User: A loop phenylalanine stands out in this site on the DUF3244 domain-containing protein from Prevotella sp. P3-122. How does the nanobody meet it?

Target: MDIYLHFDRTFTELGGVVRTPPAPISVTQSDHVFTFAEYLAGETIEVVSDDTIVYTSIIGEDGTVVVPDDLTGDFTLVLYVGDKMYSAEVEL

Starting nanobody: QVQLQESGGGLVQAGGSLRLSCAASGTISVFSPMGWYRQAPGKQREWVAGIPYGGRAFYADFVKGRFTISRDNAKNTVFLQMNSLKPEDTAVYYCNRIPTVSDGDLGPWGKGTQVTVSS

Folding the sequences together gives this model.
């Protein structure tokens, strides 16, 4: 299933200064496995519940991240690319 | 009740240091991405520093390594350590969340804390 990480916010400018938000980042989810484009290898992802990080990982060289099977329910998936934060609501 | 309470400002000579505090209460959590902003007389409010859920903090270019943002999750408090202060740092400093692209207005704001740097 394809999900889209939408530009959420940037840390180097006020939110109101960004004229055109960057395009969403496409990610494939299959159960607890997320597959990113290979150029995102090495970037950090976080799984957030109630504003608390419950899991964090580095995107693998093949573009994959495997989230632990014991995390179930609704979460926010967060990706950092430079000073930009992208996010989506996901079900695990 | 007041949801954001800034403190720690004051009058300091150039080259001095101050530590600002931001106590959050009610529905505001310092676990979410938080930031410091400032507004000098006659200027628009500007972002100073931000701290995400995790990872490293981010700073405006004018900070040039002089300020450090941090938080204490147990106390629901965010800090701004300001070193090597310059007269151009004179402003009222505010804390608030870092807005998302969908946020229209960050309000409400706290009263802020005045920082005055004399030459």
């Amino acid at each position: 299933m394809d999900i889209y990480l939408h530009f959420d916010r940037t840390f180097t400018e006020l939110g109101g200064v960004v004229r055109t938000p960057p395009a969403p980042i496409s990610v494939t989810q299959s159960d607890h496995v997320f597959t990113f484009a290979e150029y995102l290898a090495g970037e950090t992802i976080e799984v957030v519940s109630d504003d608390t990080i419950v899991y964090t990982s580095i995107i693998g060289e093949d573009g994959t991240v495997v989230v632990p099977d014991d995390l179930t329910g609704d979460f926010t998936l967060v990706l950092y690319v430079g000073d930009k934060m992208y996010s989506a609501e996901v079900e695990l | 009740q007041v949801q954001l309470q800034e403190s720690g400002g004051g009058l300091v000579q150039a080259g001095g240091s101050l530590r600002l505090s931001c106590a959050a209460s009610g529905t505001i959590s310092v676990f979410s991405p938080m930031g410091w902003y400032r507004q000098a007389p006659g200027k628009q409010r500007e972002w100073v520093a931000g701290i995400p859920y995790g990872g490293r903090a981010f700073y405006a270019d004018f900070v040039k390594g002089r300020f450090t943002i941090s938080r204490d999750n147990a106390k629901n408090t965010v800090f701004l350590q300001m070193n090597s202060l310059k007269p151009e740092d004179t402003a009222v400093y505010y804390c608030n969340r870092i807005p998302t692209v969908s946020d229209g207005d960050l309000g409400p704001w706290g009263k802020g804390t005045q920082v005055t740097v004399s030459s």

Model: That is target Phe11, surrounded by binder Pro33, Trp47, Pro52, Phe58 and Ile98. Numbering is sequential along each chain, not an antibody scheme. All structures and outcomes here are predicted, not measured.

User: Assess whether the binder substitutions Val30Tyr and Pro99Leu damage binding.

Model: They do; predicted binding suffers. Val30 in CDR1 has no steady contact, while Pro99 in CDR3 rests on target Gly15. The variant cannot be placed reliably, leaving the cause unclear.

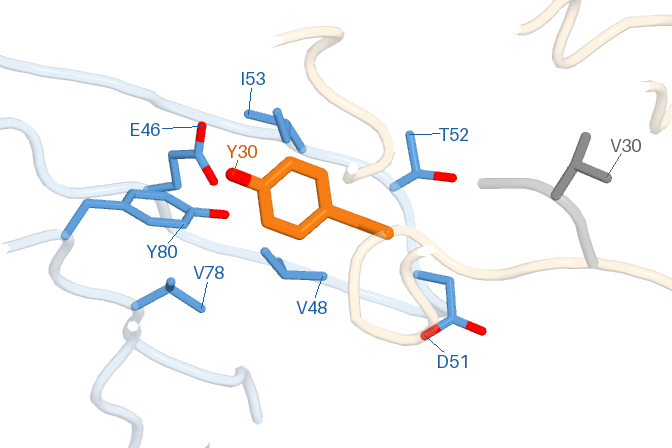
Val30Tyr overlaid on the earlier pose, old side chain gray and new orange, with target residues including Glu46 and Tyr80 blue. Here and below, any dashes link polar atoms that lie close in one sampled model; a bond that most other predictions lack is treated as absent in the text.

User: Do Ser32Phe and Val101Ala leave binding better or worse?

Model: Worse, as modelled. Originally, Ser32 touches target Asp51, and Val101 meets target Phe7 and pairs backbones with target Asp8. No dependable pose emerges, so the starting design stays.

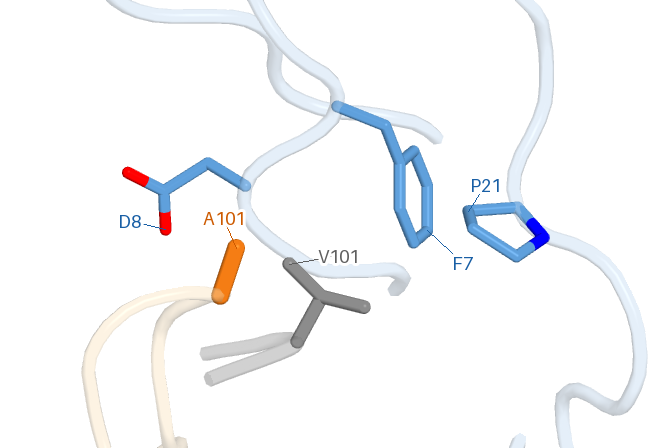
Val101Ala overlaid on the earlier pose, beside target Phe7 and Asp8.

User: If we make Ser29Gly, Val30Tyr and Pro52Ala, do we lose affinity?

Model: No, predicted affinity rises greatly, giving a new running best. The pose shifts, and Tyr30 hydrogen-bonds to target Glu46, Tyr80 and, through its backbone, Asp51, while covering target Val48, Ile53, Val78 and Met85. Tyrosine plausibly suits this greasy patch with polar edges.

Binder Phe31 leaves target Asp51 for Thr76 and Val78. Ala52 in CDR2 still touches target Phe11 and Tyr80, and Gly29, like the serine, grazes target Asp51. No substitution earns sole credit.

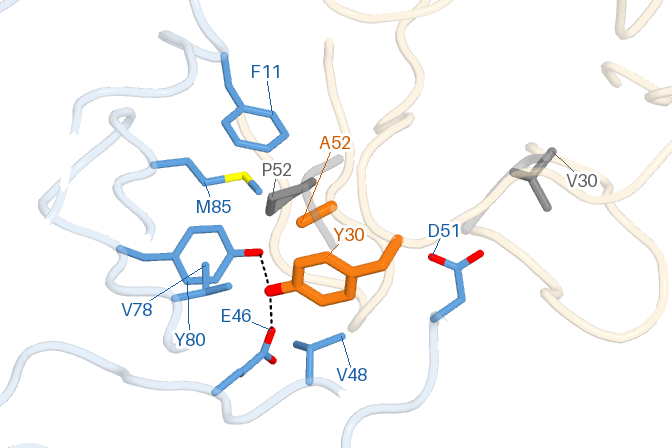
Val30Tyr and Pro52Ala near target Phe11, Glu46 and Tyr80, with the old binder overlaid on the new pose.

User: Does the Phe58Tyr variant bind less or more avidly than the running best?

Model: More avidly, by prediction, and it carries forward. This CDR2 ring stays against target Phe11 and Asp83, and its added hydroxyl probably helps through a new hydrogen bond to the backbone of target Gly82.

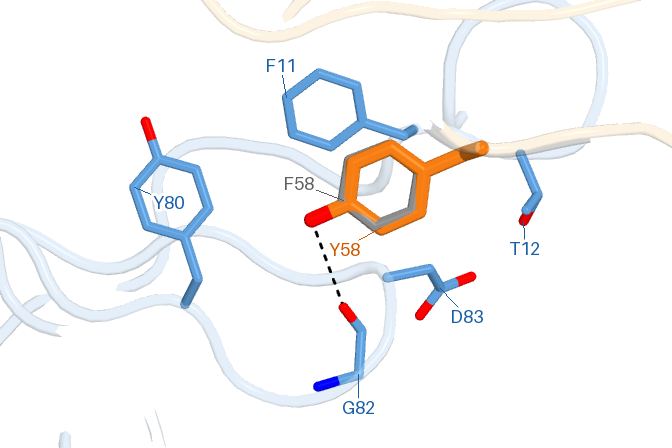
Phe58Tyr beside target Phe11, Gly82 and Asp83.

User: Suppose someone swaps in Ile51Ser and Ile98Arg. Is that an upgrade?

Model: No, a large predicted downgrade. Ile51 only brushes target Phe11, but Ile98 in CDR3 lies against target Arg9 and Phe11. A second arginine might repel the target's, though no trustworthy pose supports this.

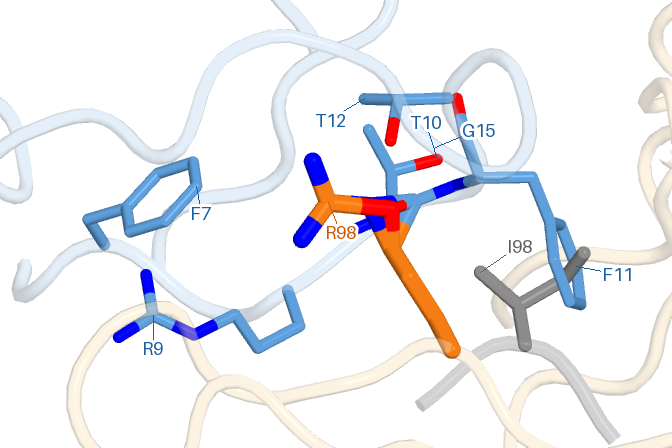
Ile98Arg beside target Arg9 and Phe11.

User: Would the Phe31Met variant lose grip?

Model: Yes, its modelled grip loosens sharply. Phe31 in CDR1 covers target Thr76, Val78 and Met85, and its backbone hydrogen-bonds to target Arg9. Methionine keeps only Met85, suggesting that a flexible chain cannot replace the flat ring.

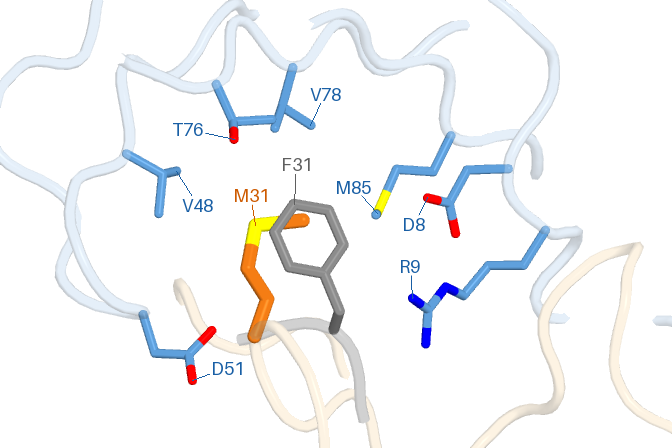
Phe31Met beside target Thr76, Val78 and Met85.

User: Assess whether Phe31Tyr damages binding.

Model: It does; predicted binding suffers badly, and the pose becomes uncertain. The surface around target Val78 and Met85, where phenylalanine sits, may not accommodate an extra hydroxyl.

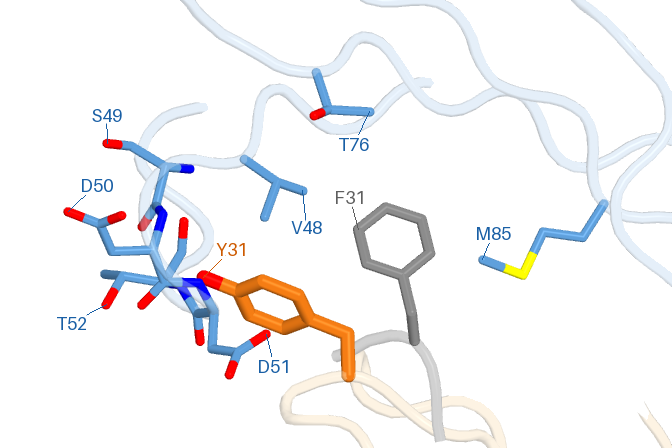
Phe31Tyr overlaid on the earlier pose, near target Thr76 and Met85.

User: Tell me whether Gly54Asn with Thr100His leaves binding better or worse.

Model: Better, by prediction, and both join the running best. The old residues hardly reach the target. Now Asn54 in CDR2 hydrogen-bonds to target Glu46, and His100 in CDR3 lies against target Asp8 and Arg9. Binder Val101 also regains its backbone pairing with target Asp8. Either substitution could drive this step.

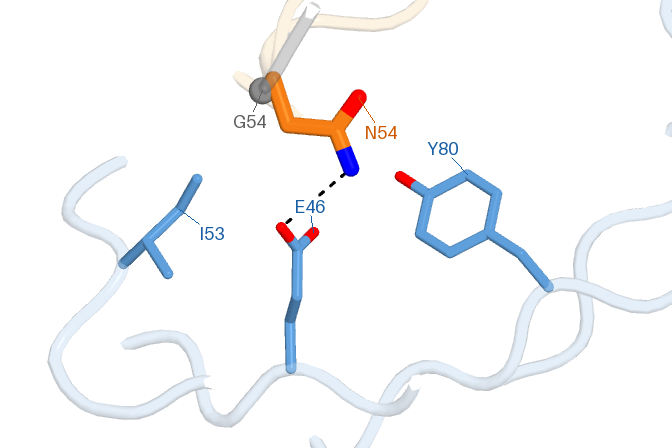
Gly54Asn beside target Glu46, Ile53 and Tyr80.

User: If we make Pro33Arg and Leu106Glu, do we lose affinity?

Model: Yes, computed affinity falls steeply, with no reliable pose. Pro33 in CDR1 nestles against target Arg9 and Phe11, whereas Leu106 in CDR3 skims target Gly15. Bulk and positive charge at position 33 may hurt, but this step cannot separate the substitutions.

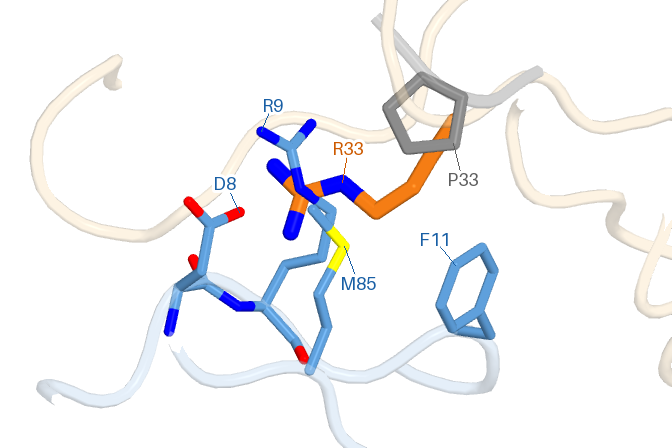
Pro33Arg overlaid on the earlier pose, near target Arg9 and Phe11.

User: Does the Gly104Phe variant bind less or more avidly?

Model: About equally, as modelled, so Gly104 stays. The new CDR3 ring rests on target Gly16, which glycine scarcely reaches, but binder Tyr53 loses target Ile53. The changes may cancel.

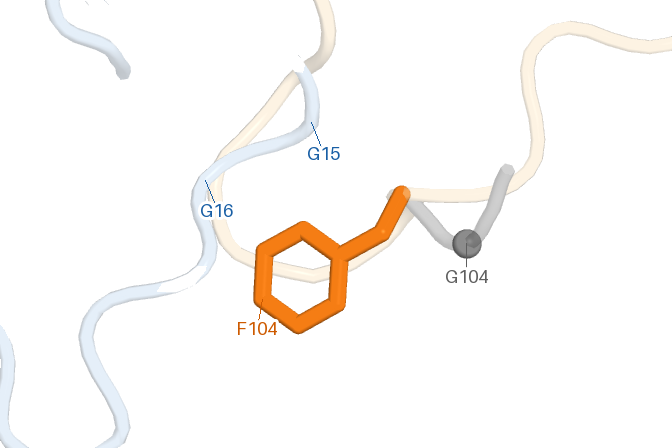
Gly104Phe beside target Gly15 and Gly16.

User: Would swapping in Ala52His be an upgrade?

Model: No, a major predicted downgrade. Histidine keeps alanine's contacts with target Phe11 and Tyr80 and adds a hydrogen bond to the latter. However, binder Tyr53 loses its hold on target Asp51 and Ile53, and Asn54 its packing against target Glu46. The larger side chain probably displaces its neighbours.

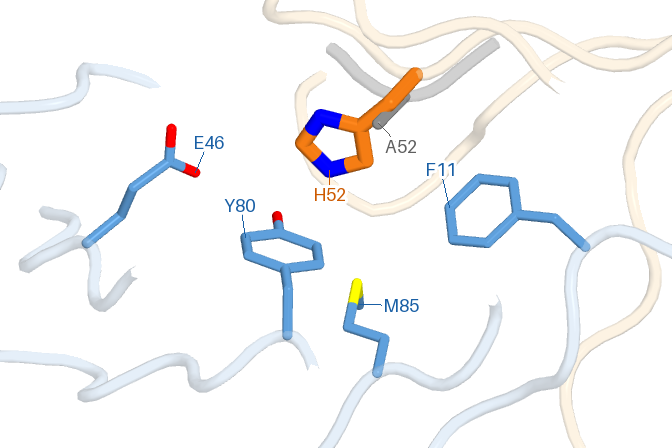
Ala52His beside target Phe11, Glu46 and Tyr80.

User: Would a variant with Ala52Thr, Ile98Val and His100Thr lose grip?

Model: Yes, its expected grip loosens greatly. Thr52 loses target Tyr80, and Thr100 only grazes target Asp8 and Arg9, while Val98 preserves isoleucine's contacts. Binder Tyr53 again loses its hold, consistent with crowding at position 52, though the blame may be shared.

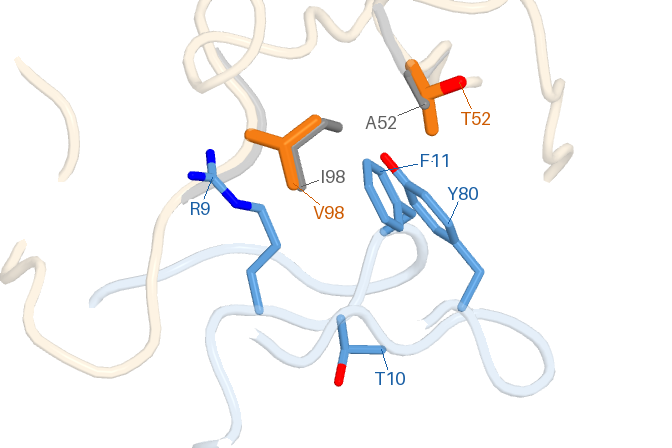
Ile98Val and Ala52Thr beside target Arg9, Phe11 and Tyr80.

User: Assess whether Phe31Asp, Asn54Leu and Tyr58Asp damage binding.

Model: They do; predicted binding suffers severely, with no credible pose. Two contacting rings disappear, leucine cannot reproduce the hydrogen bond to target Glu46, and Asp58 might repel target Asp83. Any of these could contribute.

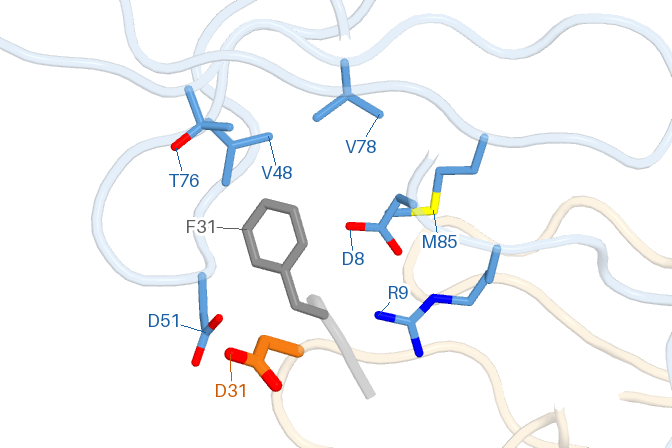
Phe31Asp overlaid on the earlier pose, near target Val78 and Met85.

User: Does Asn54Tyr leave binding better or worse than the running best?

Model: Far worse, by prediction. Tyrosine touches target Glu46 and Ile53 but gives up asparagine's hydrogen bond to that glutamate. A short polar partner seems more valuable here than added surface.

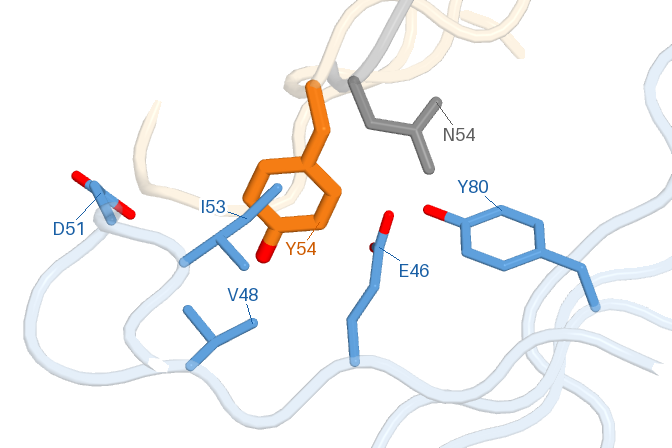
Asn54Tyr beside target Glu46 and Ile53.

User: If we make Gly29Ile, Phe31Trp and Arg56Leu, do we lose affinity?

Model: Yes, computed affinity drops heavily, and the variant's placement is uncertain. Beforehand, Gly29 skims target Asp51, and Arg56 in CDR2 leans on target Tyr80. Tryptophan may be too large for binder Phe31's niche, but its effect is not isolated.

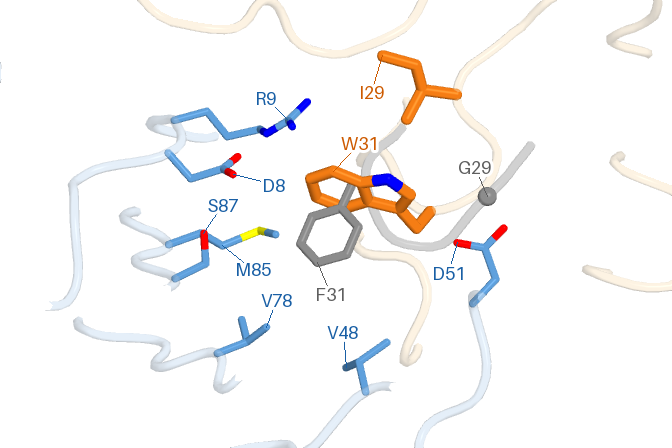
Phe31Trp and Gly29Ile overlaid on the earlier pose, near target Asp51, Val78 and Met85.

User: Does a variant with Pro33Asp, Asn54Arg and Pro99His bind less or more avidly?

Model: Much less avidly, as modelled. It replaces the prolines that meet target Arg9, Phe11 and Gly15, along with the partner of target Glu46. The new charges look complementary, yet no convincing pose forms, and the cause remains open.

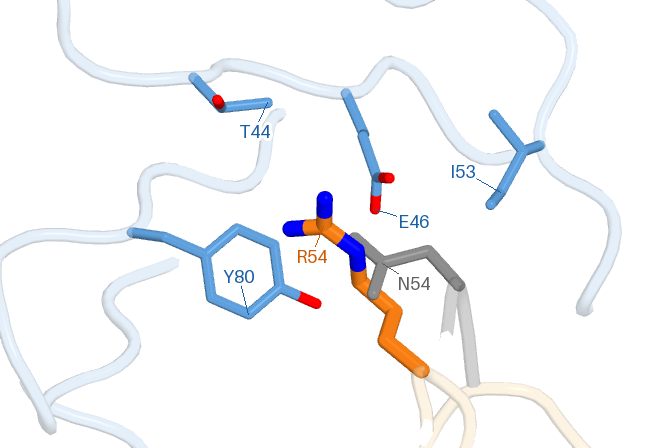
Asn54Arg beside target Glu46, Ile53 and Tyr80.

User: Suppose someone swaps in Phe31Asn. Is that an upgrade?

Model: No, a steep predicted downgrade. The backbone hydrogen bond to target Arg9 survives, but contact with target Thr76, Val78 and Met85 vanishes, suggesting that the ring's nonpolar packing is what counts.

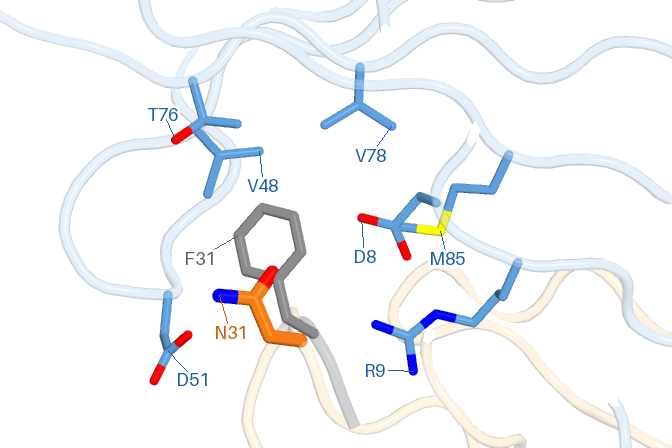
Phe31Asn beside target Arg9, Thr76, Val78 and Met85.

User: Which design is best overall?

Model: The one carrying Ser29Gly, Val30Tyr, Pro52Ala, Gly54Asn, Phe58Tyr and Thr100His, predicted to bind far better than the start.

Its sequence: QVQLQESGGGLVQAGGSLRLSCAASGTIGYFSPMGWYRQAPGKQREWVAGIAYNGRAYYADFVKGRFTISRDNAKNTVFLQMNSLKPEDTAVYYCNRIPHVSDGDLGPWGKGTQVTVSS

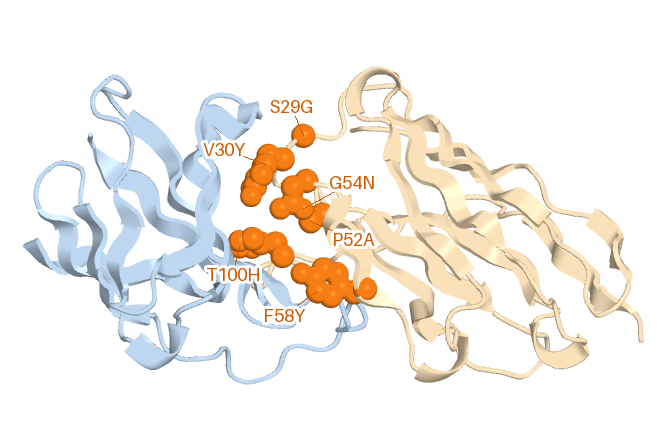
The whole final complex, target pale blue and binder pale orange, with side chains that differ from the start as orange spheres.

User: What does this target want from a binder?

Model: The predictions favor two CDR1 rings on the target's nonpolar strand surface around Val78 and Met85. Binder Tyr30 also reaches polar partners, though its gain appears alongside Gly29 and Ala52, and not with Leu99. Position 31 prefers phenylalanine over methionine, tyrosine or asparagine.

In CDR2, they favor a small Ala52, a short hydrogen-bonding Asn54 facing target Glu46, and Tyr58 reaching the backbone of target Gly82. Nonpolar Pro33 and Ile98 hold target Arg9 and Phe11, while His100 and Val101 lie along target Asp8.

They argue against bulk at binder positions 52 and 54, against replacing Phe31 and, less certainly because those substitutions come in groups, against new charges around target Phe11. An added contact is not expected to help when neighbouring residues lose theirs.